Student: An aspartate sits on a helix of this GyrI-like domain-containing protein, a negative charge beside a patch of hydrophobic side chains. That protein is our target, and the binder is a nanobody.

Target sequence: MTEDVVQVRVRKVPEQQVVSLTRTVRVGQIDEHIERASQILGELAEPVAPVFVLYHGEVSEVTANPVEVCQPVRSLVGMPVRDEVVARVEPEHVEAYVTITKAETDYPEIMGAYGAVDEWVNRRRVVVSDSPREVYFADFSTARMDELVCDVAFPIEGYQGSLDTPTGQPARPHAG

Starting nanobody: EVQLVESGGGLVQAGGSLRLSCVASGITFGLERVAWYRQPPGNERDWVATIIFDLKLYADSVKGRFTVSRDNAKNTLYLQMNSLEPEDTATYYCWDQKHQIWGQGTLVTVSS

This is the structural model for those sequences.
Amino acid sequence: MTEDVVQVRVRKVPEQQVVSLTRTVRVGQIDEHIERASQILGELAEPVAPVFVLYHGEVSEVTANPVEVCQPVRSLVGMPVRDEVVARVEPEHVEAYVTITKAETDYPEIMGAYGAVDEWVNRRRVVVSDSPREVYFADFSTARMDELVCDVAFPIEGYQGSLDTPTGQPARPHAG
Amino acid sequence: EVQLVESGGGLVQAGGSLRLSCVASGITFGLERVAWYRQPPGNERDWVATIIFDLKLYADSVKGRFTVSRDNAKNTLYLQMNSLEPEDTATYYCWDQKHQIWGQGTLVTVSS
């Protein structure tokens, strides 16, 4: 058995103008929702950063809760209001994250990544300042199972160490 | 003074249920990270469950059997433990990361 070295890294994320689409789904519906939402949002406005996903409650085979798919865009100016699409500003923040493979994004494997960041936050005495998110920076549909596709990230405050250089490249849409 | 006080532990037969409470005084359980840990007799303290905003995380050994929750109005964190087994016997501790404090613990004993 190979012991994986999980490395938590820290980066600064600039303020983002975001369009998002939320549906109440069970765990088996997440991939389809992310794919459809990414398509809708990407056609609505010019993407400028990876799609990220927020979970507004536990999602399981028997429990459904809102899942918000967020697309950072170049501008919210002139955006038409749509019933299911929300335009909002995601604040500038610092986040701790781990990068995981396509295989590791599946449930329950992904919970290991959340656990790793949670443990790191606890040991460092930093404060989680906003909801954890999954940031999909790669073309999920074409990636191999061992390719890196997602960051599991916790916004934090109180960190005083080295930061990674942020990237501005938009991610390819998540394909369920 | 900031204190976390656990309660609800006791002796229960295998297959039974208990609900633990952790009441904070001197602080408010906010949206920050709060957690349950347990220390089995003669062993190190193991992580059990965490709440961060709307996210709930569980150790594999308790997933499906334990539910963590909180009541912000009562400044209380809960751990509902169902389908208890003798391996769940431990002293259970509440942890508040922001203030870096532990409670005194509450003992849970599960008889076979």
């Amino acid at each position: 058995m190979t012991e994986d070295v999980v490395q938590v890294r820290v980066r600064k994320v600039p303020e983002q103008q975001v369009v998002s689409l939320t549906r109440t789904v069970r765990v088996g519906q997440i991939d389809e929702h992310i794919e459809r939402a990414s398509q809708i949002l990407g056609e609505l406005a010019e993407p400028v950063a990876p799609v990220f996903v927020l979970y507004h409650g536990e999602v399981s085979e028997v429990t459904a809760n809102p899942v918000e798919v967020c697309q950072p865009v170049r501008s919210l100016v002139g955006m038409p209001v749509r019933d299911e699409v929300v335009a909002r500003v995601e604040p500038e923040h610092v986040e701790a994250y781990v990068t995981i493979t396509k295989a590791e994004t599946d449930y329950p494997e992904i919970m290991g990544a959340y656990g790793a960041v949670d443990e790191w936050v606890n040991r460092r005495r930093v404060v989680v300042s906003d909801s954890p998110r999954e940031v999909y920076f790669a073309d999920f549909s074409t990636a191999r199972m061992d390719e890196l596709v997602c960051d599991v990230a916790f916004p934090i405050e109180g960190y005083q160490g080295s930061l990674d250089t942020p990237t501005g490249q938009p991610a390819r849409p998540h394909a369920g | 003074e900031v204190q976390l006080v656990e309660s609800g532990g006791g002796l229960v037969q295998a297959g039974g249920s208990l609900r633990l409470s952790c009441v904070a005084s001197g602080i408010t359980f906010g949206l920050e990270r709060v957690a349950w840990y347990r220390q089995p007799p003669g062993n190190e303290r193991d992580w059990v469950a965490t709440i961060i905003f709307d996210l709930k995380l569980y150790a594999d050994s308790v997933k499906g059997r334990f539910t963590v929750s909180r009541d912000n109005a009562k400044n209380t964190l809960y751990l509902q433990m169902n389908s208890l087994e003798p391996e769940d016997t431990a002293t259970y501790y509440c942890w508040d990361q922001k203030h870096q404090i532990w409670g005194q613990g509450t003992l849970v004993t599960v008889s076979s």

How do they meet?

Tutor: Every structure and binding outcome here is computed, with nothing measured. Numbering runs sequentially along each chain, without an antibody scheme. Your aspartate is target Asp118, which forms a salt bridge with Arg33 in the binder's CDR1 and a hydrogen bond with Thr50 in CDR2. CDR2 also covers target Tyr114, Val128, Pro132 and Phe154, while Gln97 in CDR3 reaches the backbone of target Val126. Edits always belong to the binder.

Student: What does L57F do? Leu57 rests against target Tyr114 and Asp118.

Tutor: Computed binding goes down, so the starting design remains the baseline. The variant has no reliable placement on the target. Perhaps the rigid ring fits against the helix less easily than leucine.

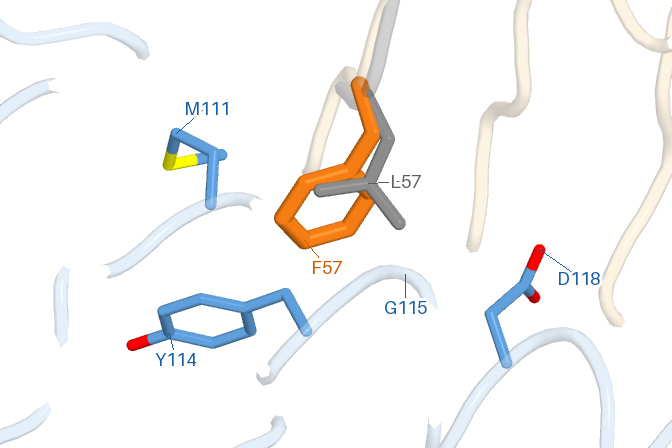
L57F is overlaid on the baseline pose, with the old side chain gray, the new one orange, and target Met111, Tyr114, Gly115 and Asp118 blue. The close-ups each come from a single predicted structure, whose polar contacts are dashed; some don't hold up in repeat predictions, and the text doesn't count them.

Student: And D54N? Asp54, in CDR2, lies against Gly57 in a target loop.

Tutor: Predicted affinity is far higher, and this becomes the baseline. Asn54 hydrogen-bonds to the backbone of target Tyr55 and touches His56 and Gly57. Nearby, binder Phe53 gains target Pro132 and binder Leu55 gains Phe154, while binder Ile52 leaves Asp118 and Pro132. The amide can donate a hydrogen bond, which aspartate cannot, and removing a negative charge near target Glu58 may also help.

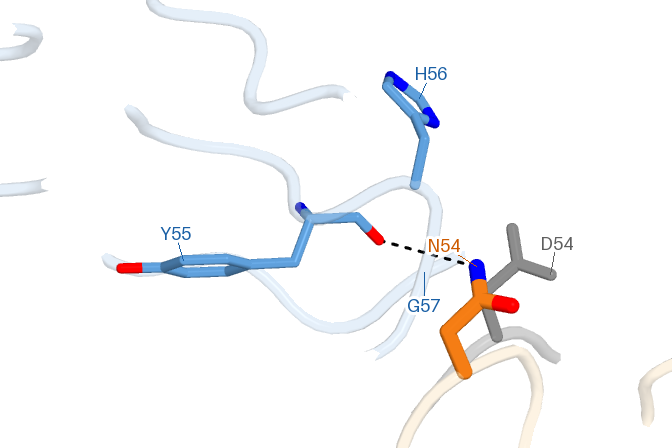
D54N is shown with target Tyr55, His56 and Gly57.

Student: What about V34M+K56L+L57I+K98R? Val34 has no steady partner, Lys56 pairs with target Glu58, Leu57 meets Tyr114 and Asp118, and Lys98 touches Val127.

Tutor: Computed binding goes down sharply, and no dependable complex emerges. Losing the salt bridge to Glu58 could contribute, but these edits cannot be judged separately here.

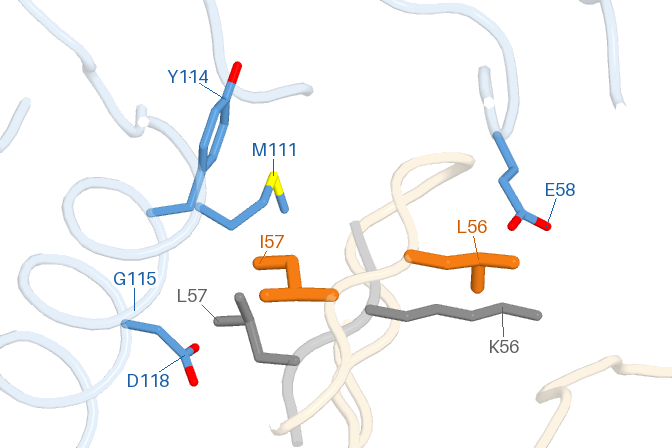
L57I and K56L appear with target Glu58, Met111, Tyr114, Gly115 and Asp118.

Student: Suppose L57I comes alone, at that contact with target Tyr114 and Asp118?

Tutor: Predicted affinity is much lower, with the binding pose uncertain, so this edit could account for the previous result by itself. Isoleucine is as large as leucine but branches closer to the backbone, which suggests that shape matters against this helix.

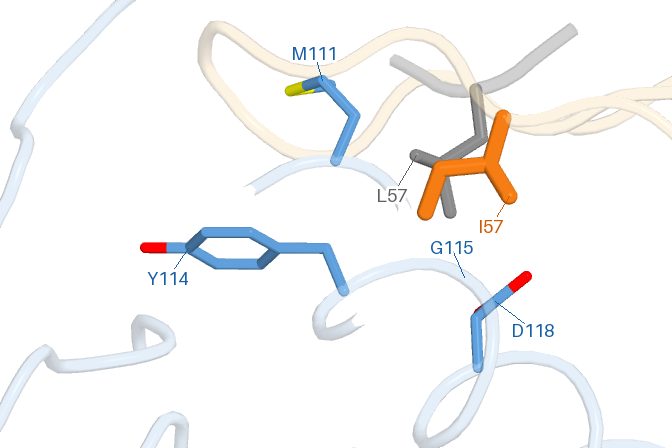
L57I is drawn beside target Met111, Tyr114, Gly115 and Asp118.

Student: How does T50S+I52V+L57Y+Q100E fare? Thr50 bonds to target Asp118, Ile52 contacts Val128 and Phe154, Leu57 lies on the helix, and Gln100 touches Arg125.

Tutor: It sends computed binding far down, leaving no trustworthy contacts to read. Another ring at binder position 57 is a plausible cause, though it isn't isolated.

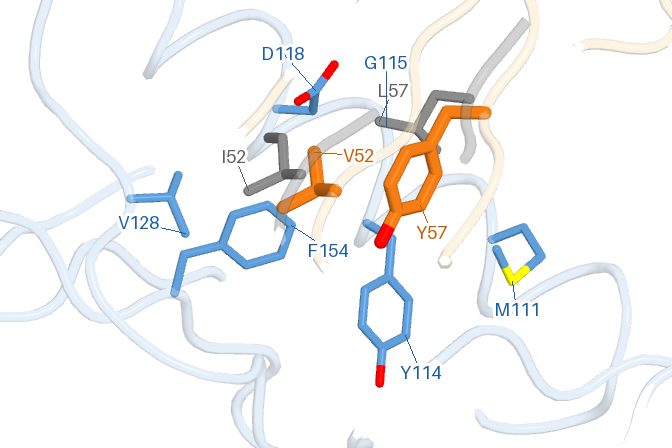
L57Y and I52V are shown with target Met111, Tyr114, Gly115, Asp118, Val128 and Phe154.

Student: In CDR3, Gln97 now hydrogen-bonds to the backbones of target Val121 and Val126. What happens with Q97N?

Tutor: Predicted affinity is lower. The shorter amide bonds to the backbones of Val126 and Val128. Binder Arg33 trades target Asn122 for Val128, and binder Leu55 loses Phe154, although binder Tyr37 and Ile52 gain contact with Asn122 and Pro132, respectively. These mixed changes don't clearly explain the decline.

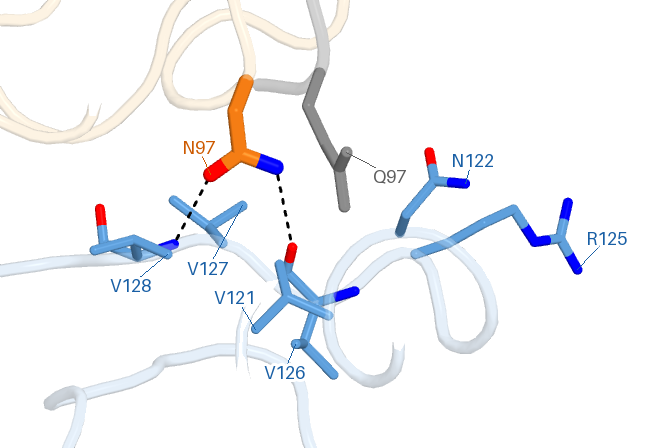
Q97N appears among target Val121, Asn122, Arg125, Val126, Val127 and Val128.

Student: Take E32H+L55D+L57F+W95F. Glu32 touches target Val127, Leu55 covers Tyr114 and Phe154, Leu57 meets Tyr114 and Asp118, and Trp95 grazes Asn122 and Arg125.

Tutor: Computed binding goes down a long way, and the nanobody finds no convincing position. L57F is already unfavorable alone, and L55D probably adds the cost of pressing a charge against aromatic rings.

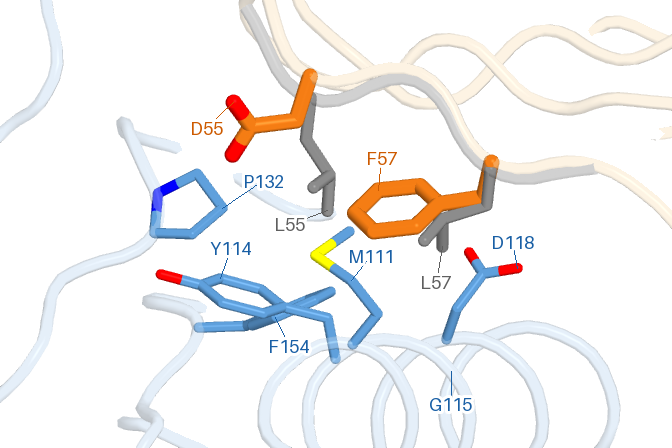
L57F and L55D are overlaid on the baseline pose near target Met111, Tyr114, Gly115, Asp118, Pro132 and Phe154.

Student: What of I52V+L55V+Q97N+K98R? Ile52 contacts target Val128 and Phe154, Leu55 contacts Tyr114 and Phe154, Gln97 bonds to Val121 and Val126, and Lys98 touches Val127.

Tutor: Predicted affinity is higher, and all four edits join D54N in the baseline. Val52 keeps its partners and adds target Pro132, Val55 sits on Tyr114 and Pro132, and Asn97 bonds to the Val126 and Val128 backbones. Arg98 keeps Val127 and adds a salt bridge to Glu157. Binder Leu57 gains Gly115, while binder Thr50 and Arg33 lose their hydrogen bonds to Asp118 and Asn122, respectively. The new charge pair or the compact valines may be responsible. Notice that Q97N, unfavorable alone, can belong to a favorable combination.

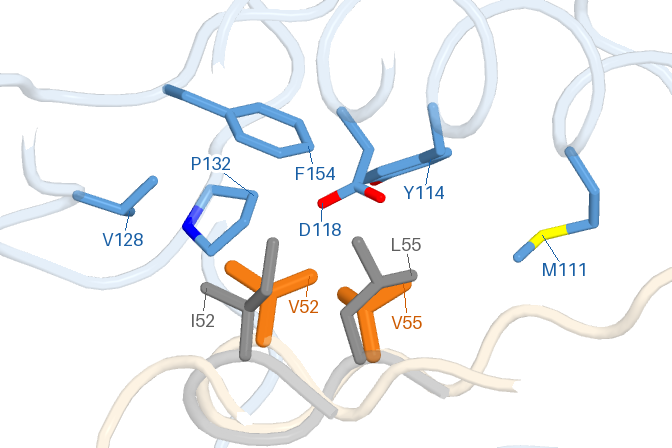
I52V and L55V are drawn with target Met111, Tyr114, Asp118, Val128, Pro132 and Phe154.

Student: And R33I+N54S+K56R+R98Y? Arg33 holds target Asp118 by a salt bridge and a backbone hydrogen bond, and leans on Val121 and Val128. Asn54 bonds to target Tyr55, Lys56 pairs with Glu58, and Arg98 with Glu157.

Tutor: Computed binding goes down steeply, with no credible docked arrangement. Removing the positive partners of both Asp118 and Glu157 is a likely reason.

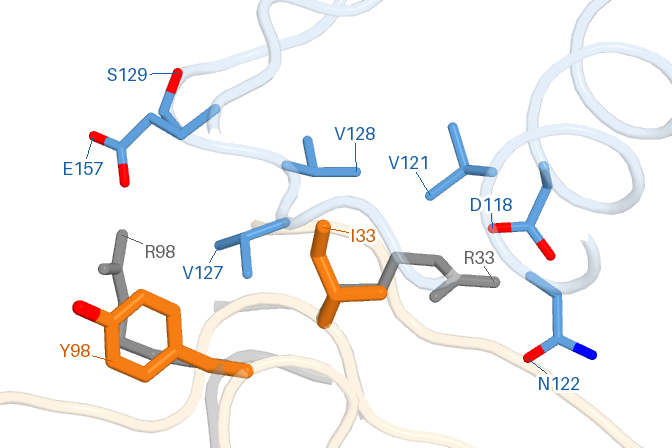
R98Y and R33I are overlaid on the baseline pose with target Asp118, Val121, Asn122, Val127, Val128, Ser129 and Glu157.

Student: R33A+N54M+K56R also changes the partners of target Asp118, Tyr55 and Glu58. What follows?

Tutor: Predicted affinity is far lower. Arg56 preserves the bridge to Glu58, but Ala33 makes no lasting contact, and Met54 touches target His56 and Gly57 without bonding to Tyr55. Binder Thr50 regains Asp118, which apparently cannot replace the lost polar interactions.

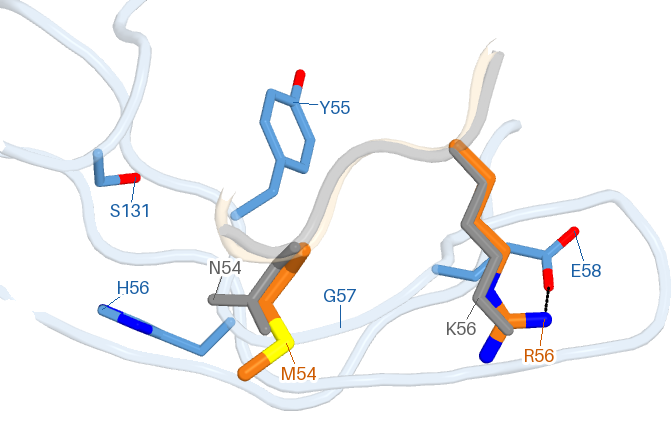
N54M and K56R appear with target Tyr55, His56, Gly57, Glu58 and Ser131.

Student: How about T50Y+N54G+L57I? Thr50 only brushes target Asp118, Asn54 lies along target Tyr55, His56 and Gly57, and Leu57 covers Tyr114, Gly115 and Asp118.

Tutor: Here computed binding goes down greatly, and the pose is unresolved. L57I is suspect from its earlier showing, while a bulky tyrosine and the loss of the amide may add to the cost.

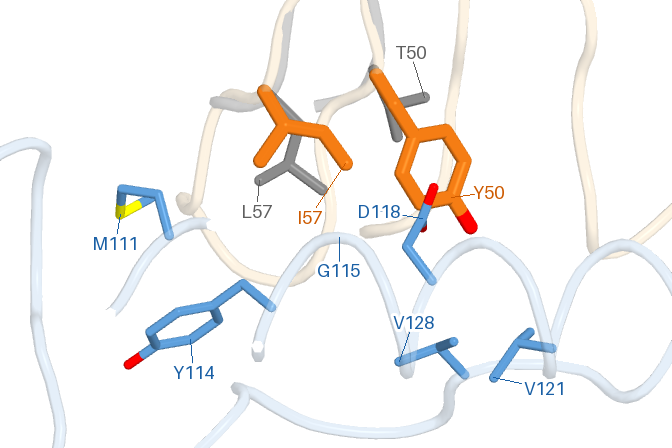
L57I and T50Y are overlaid on the baseline pose beside target Met111, Tyr114, Gly115, Asp118, Val121 and Val128.

Student: Consider T50Q+F53K+N54W+N97M. Thr50 skims target Asp118, Phe53 spans the target loop from Val128 to Pro132, Asn54 bonds to Tyr55, and Asn97 to Val126 and Val128.

Tutor: The result is much lower predicted affinity, without a reliable complex. Both backbone-binding amides vanish along with the ring that covers the loop, and any of those losses could matter.

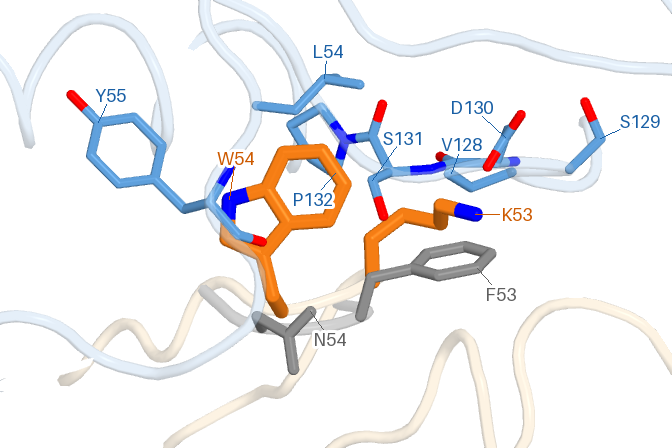
F53K and N54W are overlaid on the baseline pose with target Leu54, Tyr55, Val128, Ser129, Asp130, Ser131 and Pro132.

Student: What does L57V do where leucine meets target Tyr114, Gly115 and Asp118?

Tutor: Computed binding goes down. Valine touches the same residues, and binder Arg33 and Thr50 recover hydrogen bonds to Asn122 and Asp118, but binder Arg98 loses its bridge to Glu157. The local contacts don't explain the result, though leucine's reach and branching may suit the helix better.

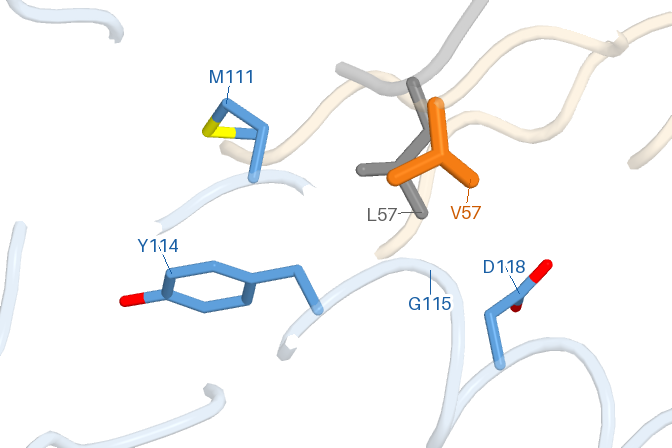
L57V is shown against target Met111, Tyr114, Gly115 and Asp118.

Student: And V52L+F53W+L57Y? Val52 sits among target Val128, Pro132 and Phe154, Phe53 on the loop, and Leu57 on the helix.

Tutor: Predicted affinity is lower by a wide margin, and the nanobody's placement is doubtful. All three side chains grow, so crowding is a reasonable guess.

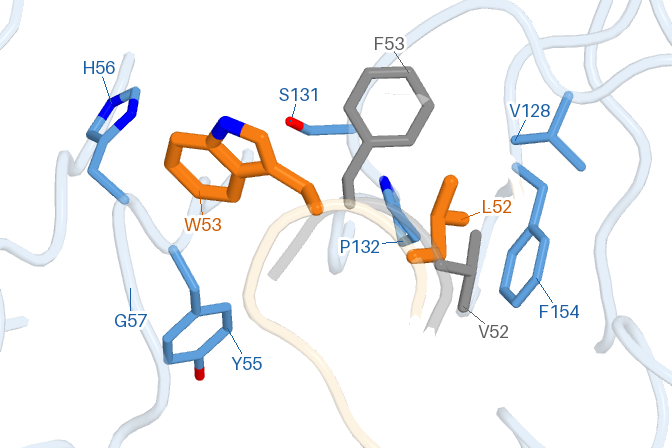
F53W and V52L are overlaid on the baseline pose near target Tyr55, His56, Gly57, Val128, Ser131, Pro132 and Phe154.

Student: What about R33T alone? The arginine pairs with target Asp118 and touches Val121 and Val128.

Tutor: Computed binding goes down heavily. Thr33 only grazes Asp118, Asn122 and Val128. Binder Asn97 exchanges its backbone bonds for one to Asn122, and binder Val52 loses Pro132, although binder Thr50 regains Asp118. This suggests that arginine supplies both a charge partner and the reach that keeps neighboring contacts aligned.

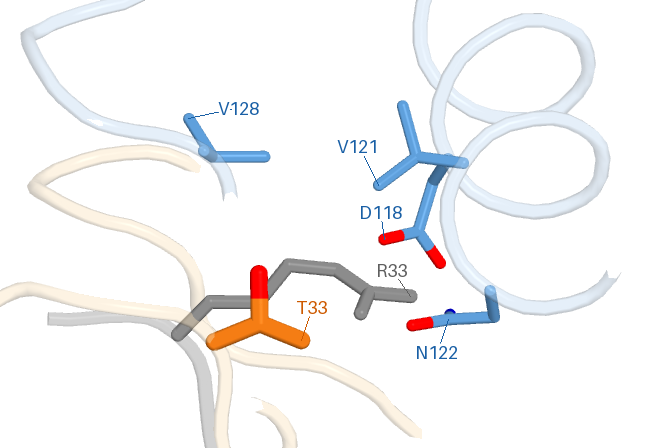
R33T appears with target Asp118, Val121, Asn122 and Val128.

Student: How does G30P+V34M+Q100N fare? Gly30 and Val34, in CDR1, have no steady partners, and Gln100, in CDR3, just brushes target Arg125 and Val126.

Tutor: Computed binding goes up, and the baseline takes all three edits. None of the new residues contacts the target consistently. Binder Glu32 gains target Ser129 and binder Phe53 loses Val128, which hardly explains the gain. Proline might stiffen CDR1, or methionine improve internal packing, but neither is isolated.

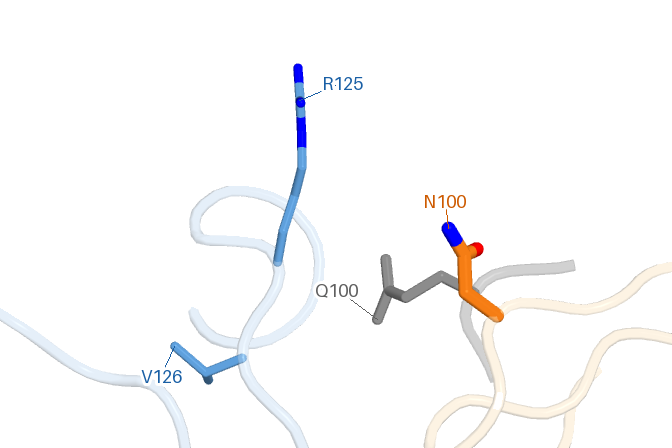
Q100N is drawn with target Arg125 and Val126.

Student: And V52I+N54G+N97Q+R98K? Val52 contacts target Val128, Pro132 and Phe154, Asn54 bonds to Tyr55, Asn97 bonds to Val126 and Val128, and Arg98 meets Val127 and Glu157.

Tutor: Predicted affinity is far lower. Ile52 trades target Val128 for Asp118, and Gly54 merely skims target Gly57 and Glu58. Gln97 touches Val127 and keeps only the Val128 bond, while Lys98 has no stable partner. Binder Glu32 and Phe53 both leave Ser129. The lost hydrogen bonds and salt bridge probably share the blame.

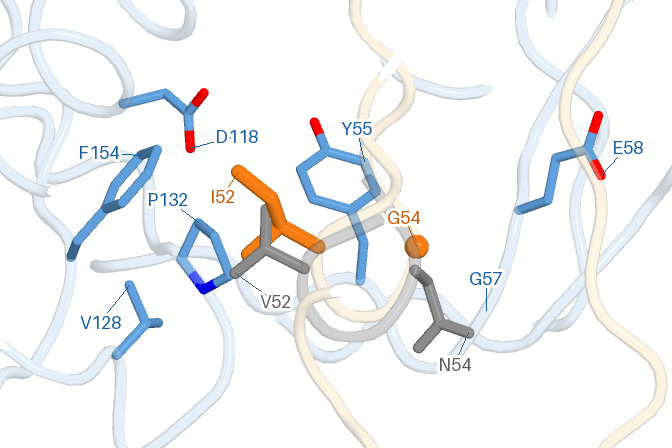
V52I and N54G are shown with target Tyr55, Gly57, Glu58, Asp118, Val128, Pro132 and Phe154.

Student: Which design is best overall?

Tutor: The one carrying G30P+V34M+I52V+D54N+L55V+Q97N+K98R+Q100N. Its predicted affinity is far higher than the starting design's, and its interface is modelled with confidence.

Final sequence: EVQLVESGGGLVQAGGSLRLSCVASGITFPLERMAWYRQPPGNERDWVATIVFNVKLYADSVKGRFTVSRDNAKNTLYLQMNSLEPEDTATYYCWDNRHNIWGQGTLVTVSS

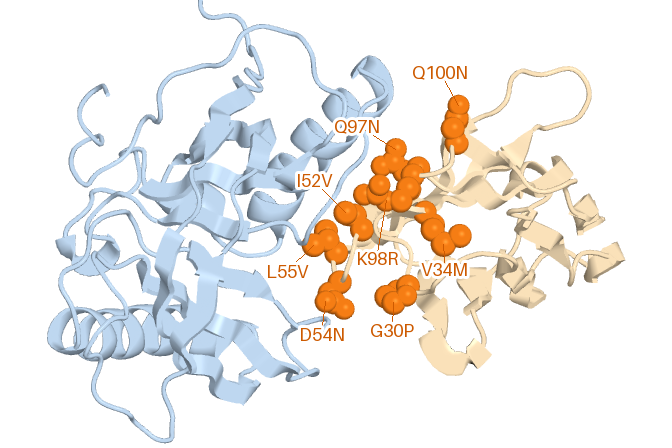
The whole final complex shows the target in pale blue and the binder in pale orange, with side chains that differ from the start as orange spheres.

Student: So what does this target want from a binder?

Tutor: The predictions favor arginine at binder position 33 facing target Asp118, asparagine at 54 bonding to the backbone of target Tyr55, and leucine at 57 against the helix around Tyr114. Single edits support each of these.

With less certainty, since the evidence comes from combinations, they favor compact valines at binder positions 52 and 55 around target Pro132, and phenylalanine at 53 along that loop. Binder Lys56 and Arg98 supply positive partners for target Glu58 and Glu157. Binder Asn97 bonds to the target backbone, but is favored only alongside other edits, and binder Pro30, Met34 and Asn100 help as a group without steady contact.

The predictions argue against shortening binder Arg33, giving up the amide at 54, or putting a ring or a beta-branched side chain at 57. More tentatively, they discourage adding charge or bulk where CDR2 meets the hydrophobic patch.